# Reshaping a minibinder against a Lactobacillus LysR regulator

The starting design is a 71-residue minibinder that lays one of its strands alongside a strand of its target, a LysR-family transcriptional regulator from Lactobacillus. Nothing here is measured: the structures are computed, and the effect of each sequence change is inferred from how favorably the predicted interface is judged.

Target sequence: MIIMEINKLKTFVELASTLSFSKTAANLFINQSSVSKQIKSLERELNCELFIRAKRQIRMTEYAKILFPAAQKIIKLNDQALSDLRNCLQDRDDKIIIGVLPTFWNYSFFDQISNFKRQNPNLRIIIKEGEINYLTNLFQQGKLDFAFVRTTYGYKLRNLQLIMNLSVLV

Starting binder sequence: MKEIVLTIPPKSKYTIVDEDEDYAIAEAVLEDGSKDRLYVNRPRKERYGYQPLVEVTEDGKVRLIIRREEE

Backbone model:
Amino acid sequence: MIIMEINKLKTFVELASTLSFSKTAANLFINQSSVSKQIKSLERELNCELFIRAKRQIRMTEYAKILFPAAQKIIKLNDQALSDLRNCLQDRDDKIIIGVLPTFWNYSFFDQISNFKRQNPNLRIIIKEGEINYLTNLFQQGKLDFAFVRTTYGYKLRNLQLIMNLSVLV
Amino acid sequence: MKEIVLTIPPKSKYTIVDEDEDYAIAEAVLEDGSKDRLYVNRPRKERYGYQPLVEVTEDGKVRLIIRREEE
């Protein structure tokens, strides 16, 4: 029986995104040998290679390209299931998690949130502020209910490639 | 079923540009060509009494909806 552990899938998704063992290890707060071990363990369970090294570069195999969108959905469903269980235990009933970019912050948005909170005093509104990469990661992990983002023209700001990645993932 | 609705009257009109069972995307195009996007994470309907939704009115206002089951 093949069992894909969630932690290994999370490591796989992170490595597929960074294509760097060192960046993946840093982002997950574990050492590089642990990243390598988890990837090798996953490859052994699936009986296929997910990454190959070619001339000091890491590339996804065709198997990893197949797994990647499915792994993201599995991780999202797993996090949603845990959140739903927590809400059933009454921790979630009054919680909304909204992601915002810093530049969005100066609209009358705060006044509307404040009025909404006054009308619903038992409702917790959690604002997570960050750049688009941070918010995108939280959204894909199912850790945001809503996300307000802004994209601009120009290569020195948030680029069209990030927008395209969000569209592909959905 | 109860609904708690937060209406955001943005200066730019939003439209729903993508939607399926797992998510929705609403977008407003600003005067300088930049785009404001609202991403909605649509969980499966649960007996836990919580479901985030989005509606866009005909005049382009965004309604963030928390649908809750009554006791």

The binder's fourth strand makes the pairing, with K35, R37, Y39 and N41 forming backbone hydrogen bonds to target T151, V149, A147 and D145, respectively. Binder I4, L6 and I8, on the first strand, lie against target F116, Q112 and F109, while binder L38, V40, L64 and I66 gather around target F146 and F148. Salt bridges join binder D36 to target R150 and binder R68 to target D94.

Each mutant is made from, and compared with, the best design so far, called the parent.

## I4Y and L38V

What happens when the first strand takes I4Y and the pairing strand takes L38V? The pair is predicted to boost binding greatly, and this mutant becomes the parent.

Binder I4 touched only target F116. Y4 instead hydrogen-bonds to target D94 and rests against N120 and L123, a partly polar patch that suits a ring tipped with a hydroxyl. The shorter V38 keeps target F148 but lets go of F146. The pose shifts too: binder K2 gains a salt bridge to target D94, while binder K11 comes near the like-charged target R150. Neither swap can be credited alone from this comparison.

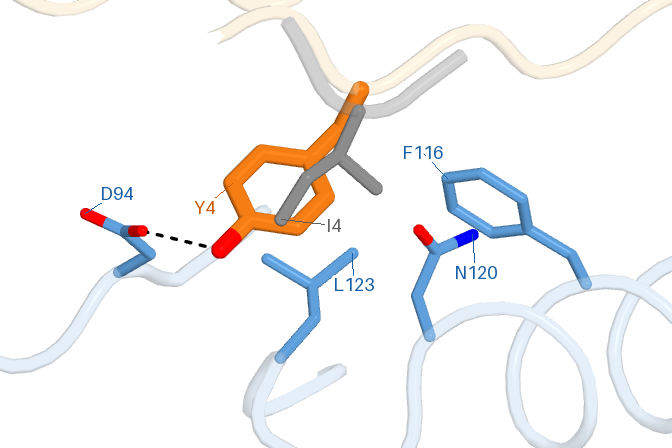
I4Y beside target D94, F116, N120 and L123, with the old side chain gray, the new one orange and the target's residues blue. Throughout, dashed lines are the polar contacts of just the one model drawn; some don't hold up in repeat predictions, and the text doesn't count them.

## Y39M and N41V

How does the pairing strand respond to Y39M with N41V? Predicted binding is sharply diminished, so the parent stays.

In the parent, binder Y39 touches target F139, V149 and L160, and binder N41 hydrogen-bonds to the backbone of target F139 and L144. The mutant has no reliable pose from which to read new contacts. Valine cannot form side-chain hydrogen bonds, which is a plausible cause, although Y39M may contribute.

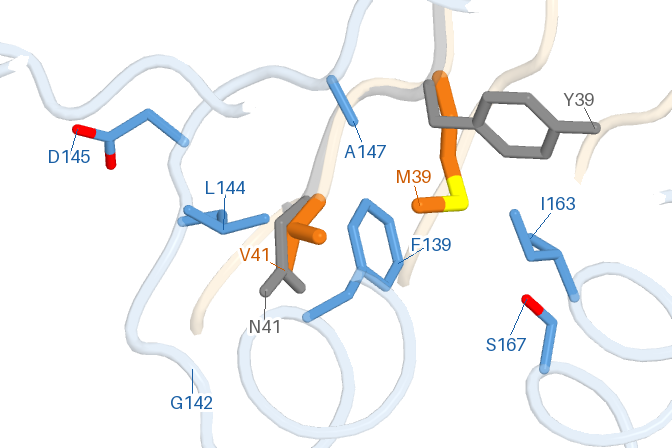
Y39M and N41V, laid onto the parent's pose, near target F139, L144, D145 and A147.

## N41Y

What does N41Y, in the pairing strand, do on its own? It is predicted to diminish binding severely and is discarded.

Again the binder finds no dependable placement. Asparagine's short amide can both donate and accept hydrogen bonds close to its own backbone. Tyrosine holds its polar group much farther out, so it probably cannot reproduce the bonds to target F139 and L144.

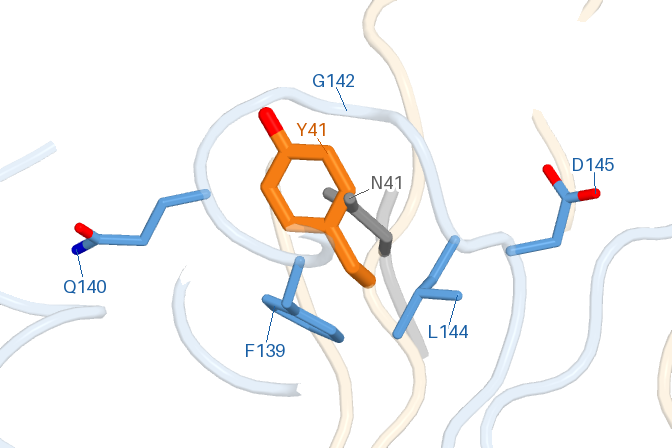
N41Y, laid onto the parent's pose, near target F139, G142, L144 and D145.

## Y39A and R68I

What follows from Y39A in the pairing strand and R68I in the sixth? Predicted binding is essentially unchanged, and the parent is kept.

Binder A39 loses target V149 and L160 but still touches F139 and holds the backbone bond to A147. Binder I68 stays against target D94 without the salt bridge. Unless the swaps offset each other, neither the ring nor that charge pair seems essential here.

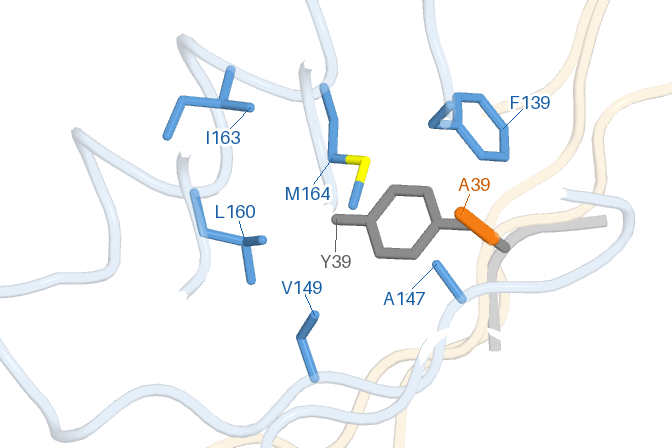
Y39A among target F139, A147, V149 and L160.

## I8T

Does I8T, in the first strand, alter the picture? It makes little difference to predicted binding and is not adopted.

Threonine is branched like isoleucine and maintains the contact with target F148. Elsewhere, binder L6 picks up target I113, and binder K11 moves away from target R150. The position appears to tolerate a smaller, more polar residue.

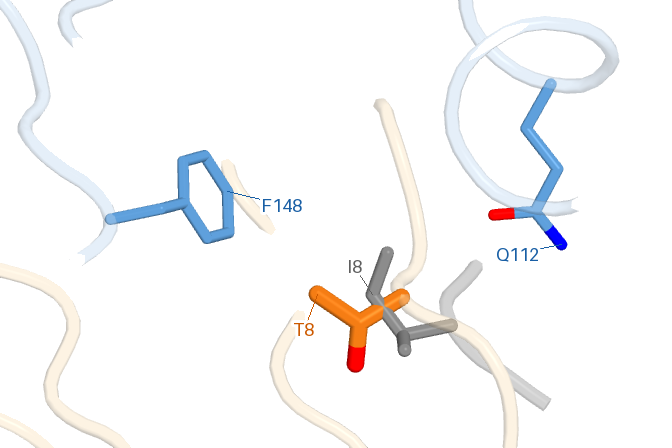
I8T with target Q112 and F148.

## Y23L

How does Y23L, in the third strand, compare with the parent? This swap is predicted to boost binding and is carried forward.

Tyrosine and leucine both touch target F139, and the only new contact is between binder I8 and target F109. A compact hydrophobic side chain may sit more comfortably against the F139 ring, but the contacts do not really explain the gain.

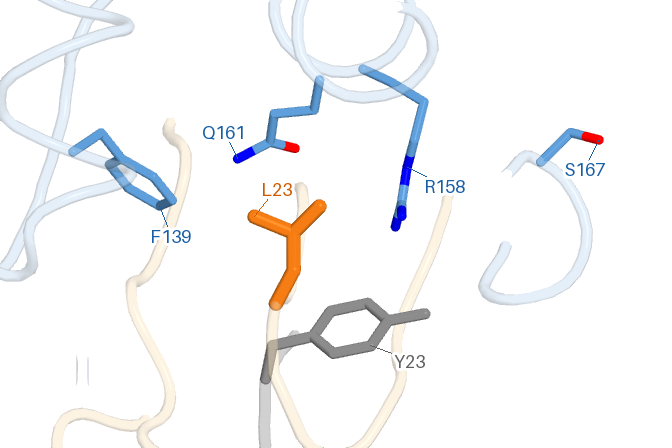
Y23L with target F139, R158, Q161 and S167.

## K35D and V38M

What comes of placing K35D and V38M together in the pairing strand? They are predicted to diminish binding drastically, and both are dropped.

In the parent, binder K35 pairs through its backbone with target T151, and binder V38 lies against target F148. The mutant cannot be placed with confidence. Aspartate reverses the charge and is a poor strand former, while methionine is longer and more flexible than valine. Either could unsettle the pairing.

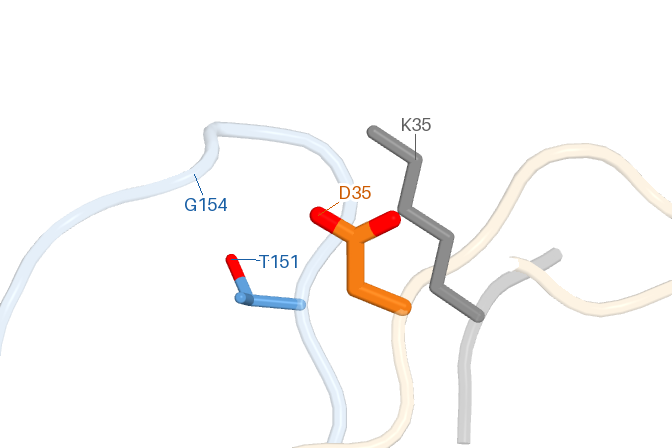
K35D near target T151 and G154.

## Y39V and P43A

What is the effect of Y39V with P43A, in the loop after the pairing strand? Predicted binding holds about level, so the parent remains.

Binder V39 keeps target F139 and the backbone bond to A147, trading V149 for M164, and binder R37 gains target L160. Position 43 has no lasting target contact as either residue. As with alanine, the backbone at 39 seems to matter more than the size of its side chain.

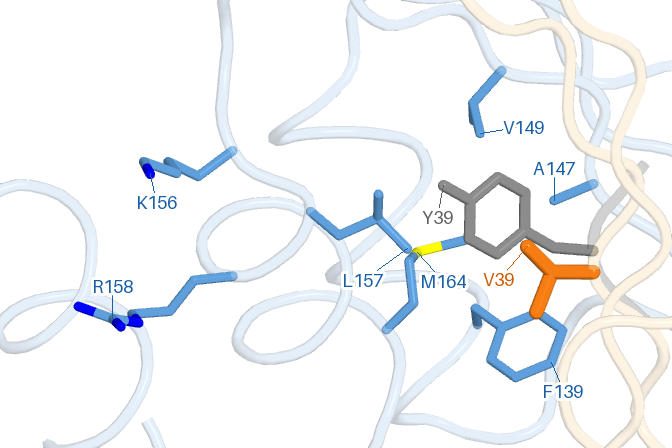
Y39V among target F139, A147, V149 and M164.

## R44K

What does R44K do in that same loop? Binding is predicted to stay much as it is, and the swap is left behind.

Binder R44 has no consistent partner, whereas K44 hydrogen-bonds to the backbone of target G142 and forms a salt bridge with D145. Such bonds on a flexible loop may only just repay the cost of shedding water and holding a long side chain still.

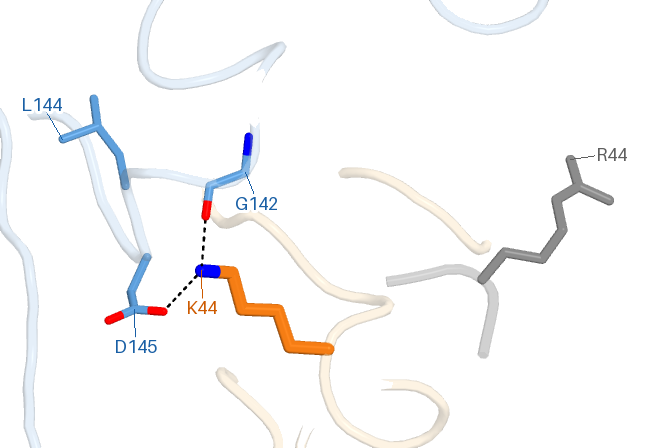
R44K near target G142, L144 and D145, with the parent laid onto the mutant's pose.

## L23N

How does the third strand fare with L23N? The swap is predicted to diminish binding, and leucine stays.

Where binder L23 rests firmly on target F139, N23 only grazes F139 and M164. The likely reason is that a polar amide covers this hydrophobic surface poorly.

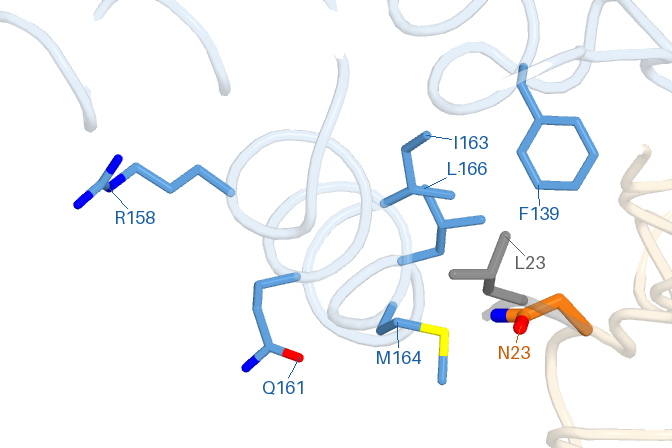
L23N near target F139, I163, M164 and L166.

## L30Q and R47E

What results from L30Q in the third strand and R47E in a loop? There is no appreciable change in predicted binding, and the parent stands.

Binder L30 touches target R150 and binder R47 touches target Q80, but neither replacement keeps a regular partner. Both contacts therefore look peripheral.

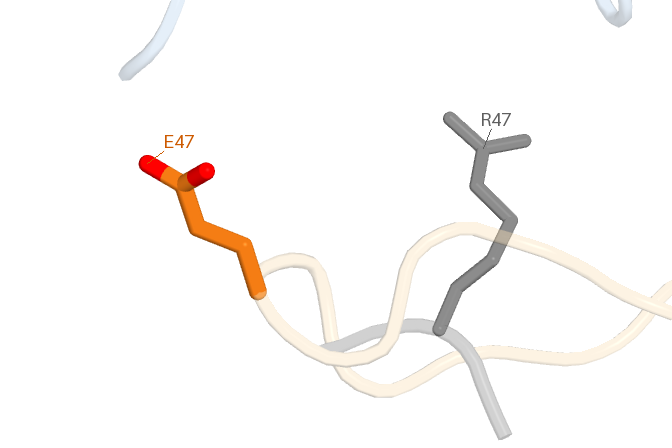
R47E, with the parent laid onto the mutant's pose and no target residue close enough to draw.

## L6I and L23G

What happens with L6I in the first strand and L23G in the third? Predicted binding is greatly diminished, and the mutant is set aside.

Binder I6 keeps target F116 and exchanges Q112 for I113, while binder I8 loses target F148. G23 has no side chain to cover target F139, and glycine may also loosen the strand. New polar bonds from binder R47 and Y48 to target D84 do not make up the difference. The glycine is a reasonable suspect, but the two swaps are not separated.

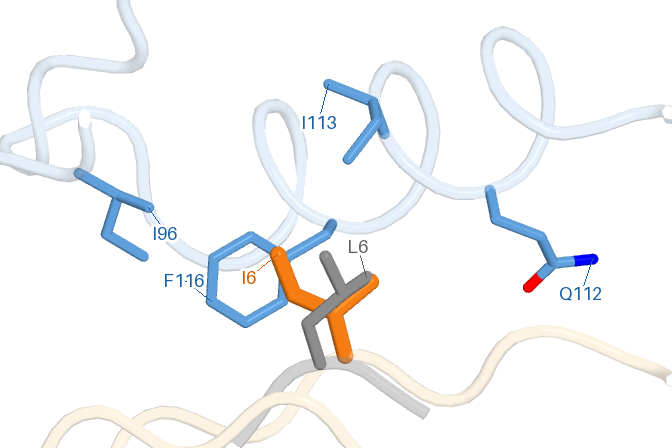
L6I among target I96, Q112, I113 and F116.

## N41E

How does N41E behave in the pairing strand? A steep fall in binding is predicted, so asparagine is retained.

No trustworthy pose emerges. Glutamate's side chain cannot donate hydrogen bonds as the amide does, and it would bring a negative charge near target D145. Polarity alone is apparently not enough to replace the bonds to target F139 and L144.

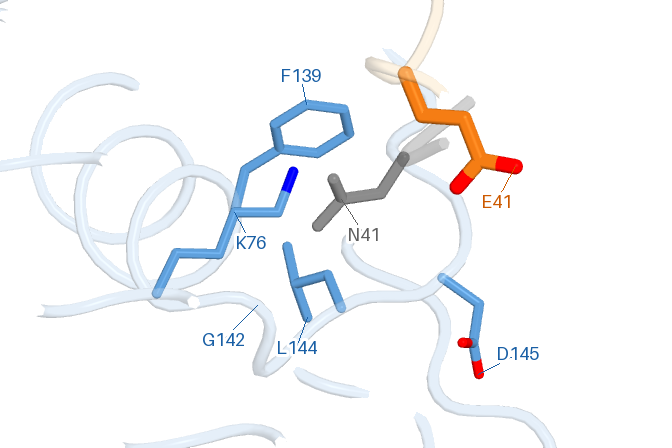
N41E, laid onto the parent's pose, near target K76, F139, L144 and D145.

## Y4M

What does the first strand do with Y4M? This is predicted to diminish binding and is not kept.

Binder M4 still touches target F116 and N120, but loses L123 and all contact with D94, including the hydrogen bond. This single swap suggests that tyrosine's ring and hydroxyl contribute something that a flexible hydrophobic chain does not.

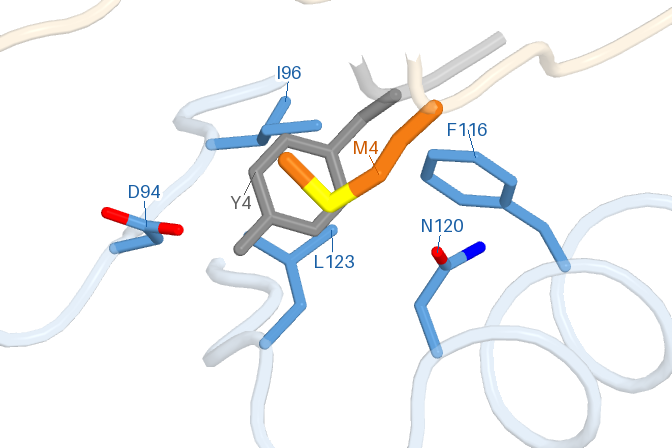
Y4M among target D94, F116, N120 and L123.

## L6W and P52N

What follows from L6W in the first strand and P52N in the fifth? Together they are predicted to boost binding, giving a new parent.

Binder L6 touches target Q112 and F116. W6 keeps both and adds I98, F109, I113 and F148, apparently filling a hydrophobic hollow between the target's helix and sheet. Binder N52 preserves proline's contacts with target D145 and F146 and adds a hydrogen bond to D145.

The neighbors adjust: binder I66 reaches target F116, and binder R68 bonds to target D145 and the K95 backbone. Binder Y4, I8 and L64 lose target F116, F109 and F148, respectively, all of which W6 now covers. Both swaps have a plausible benefit, and their shares are unknown.

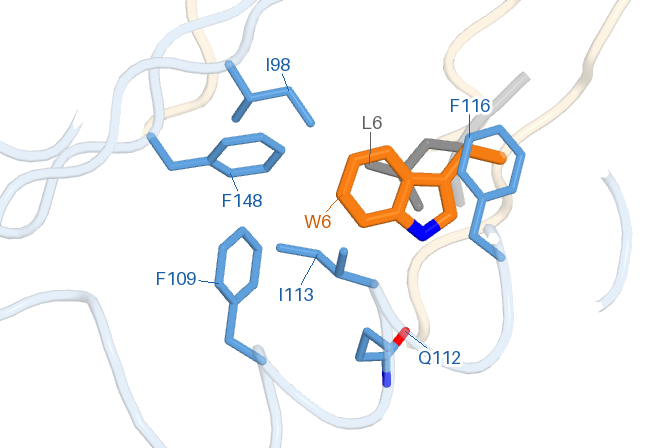
L6W among target I98, F109, Q112, I113, F116 and F148.

## N41G

What does N41G do to the pairing strand? It is predicted to diminish binding heavily, and the parent is unchanged.

Binder G41 retains the backbone bond to target D145, but the bonds to F139 and L144 vanish and the pose shifts. Glycine adds neither bulk nor charge, so the problem shared by all the swaps here is probably the loss of asparagine's amide.

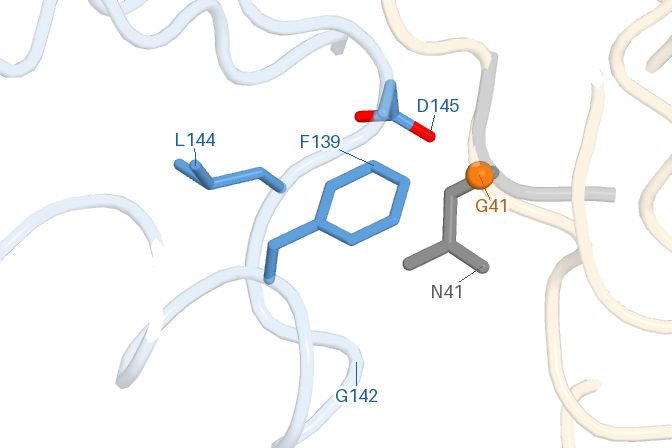
N41G near target F139, G142, L144 and D145.

## L23A and S34L

How do L23A in the third strand and S34L in the pairing strand work out? Predicted binding is about the same, and neither is adopted.

Binder A23 still touches target F139 and, with binder D18 and I25, picks up target L157. Binder L34 lies against target R150 and T152, where serine only brushed R150 and T151. However, binder W6 loses target Q112, and binder N41 loses its bond to target F139. Gains and losses may cancel, so alanine is not shown to equal leucine on its own.

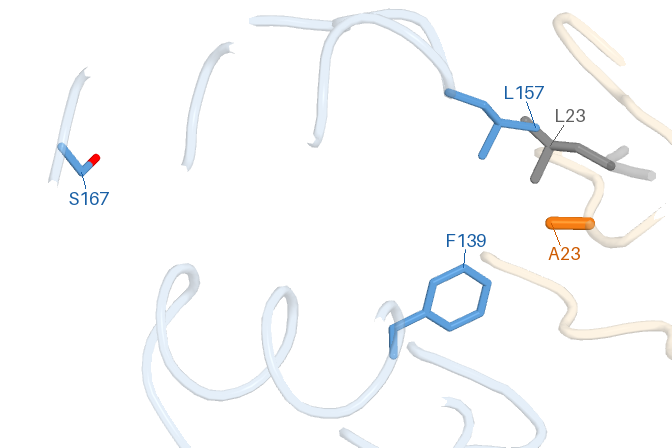
L23A with target F139, L157 and S167.

## What this target wants

The best design overall carries I4Y, L6W, Y23L, L38V and P52N. It has a confidently modelled interface and is predicted to bind far better than the start.

Final binder sequence: MKEYVWTIPPKSKYTIVDEDEDLAIAEAVLEDGSKDRVYVNRPRKERYGYQNLVEVTEDGKVRLIIRREEE

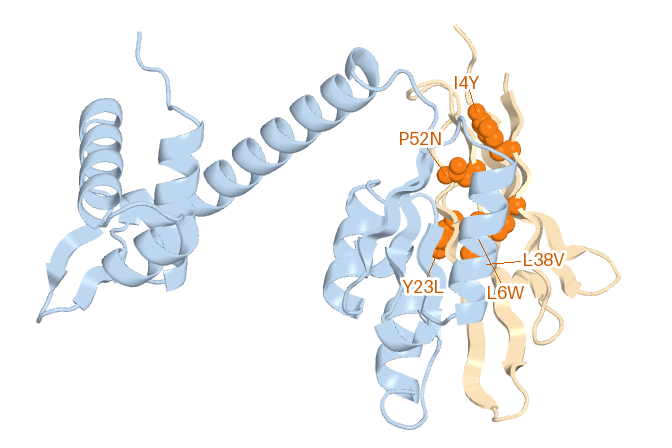
The whole final complex, with the target pale blue, the binder pale orange and the side chains that differ from the start as orange spheres.

The predictions favor a binder strand paired with the target from D145 to T151 and secured by asparagine at binder position 41, which bonds to the backbone of target F139 and L144. They favor tyrosine at binder 4 to reach target D94, and a compact hydrophobic residue such as leucine at binder 23 to cover target F139. Tryptophan at binder 6, asparagine at 52 and valine at 38 also belong to the favored design, though each arrives with a partner swap.

Binder positions 8, 30, 34, 39, 43, 44, 47 and 68 appear more forgiving, mostly on the evidence of paired swaps, and extra loop contacts bring no clear predicted gain. The predictions argue against replacing N41, against methionine at 4 or asparagine at 23, and against the combinations L6I with L23G and K35D with V38M.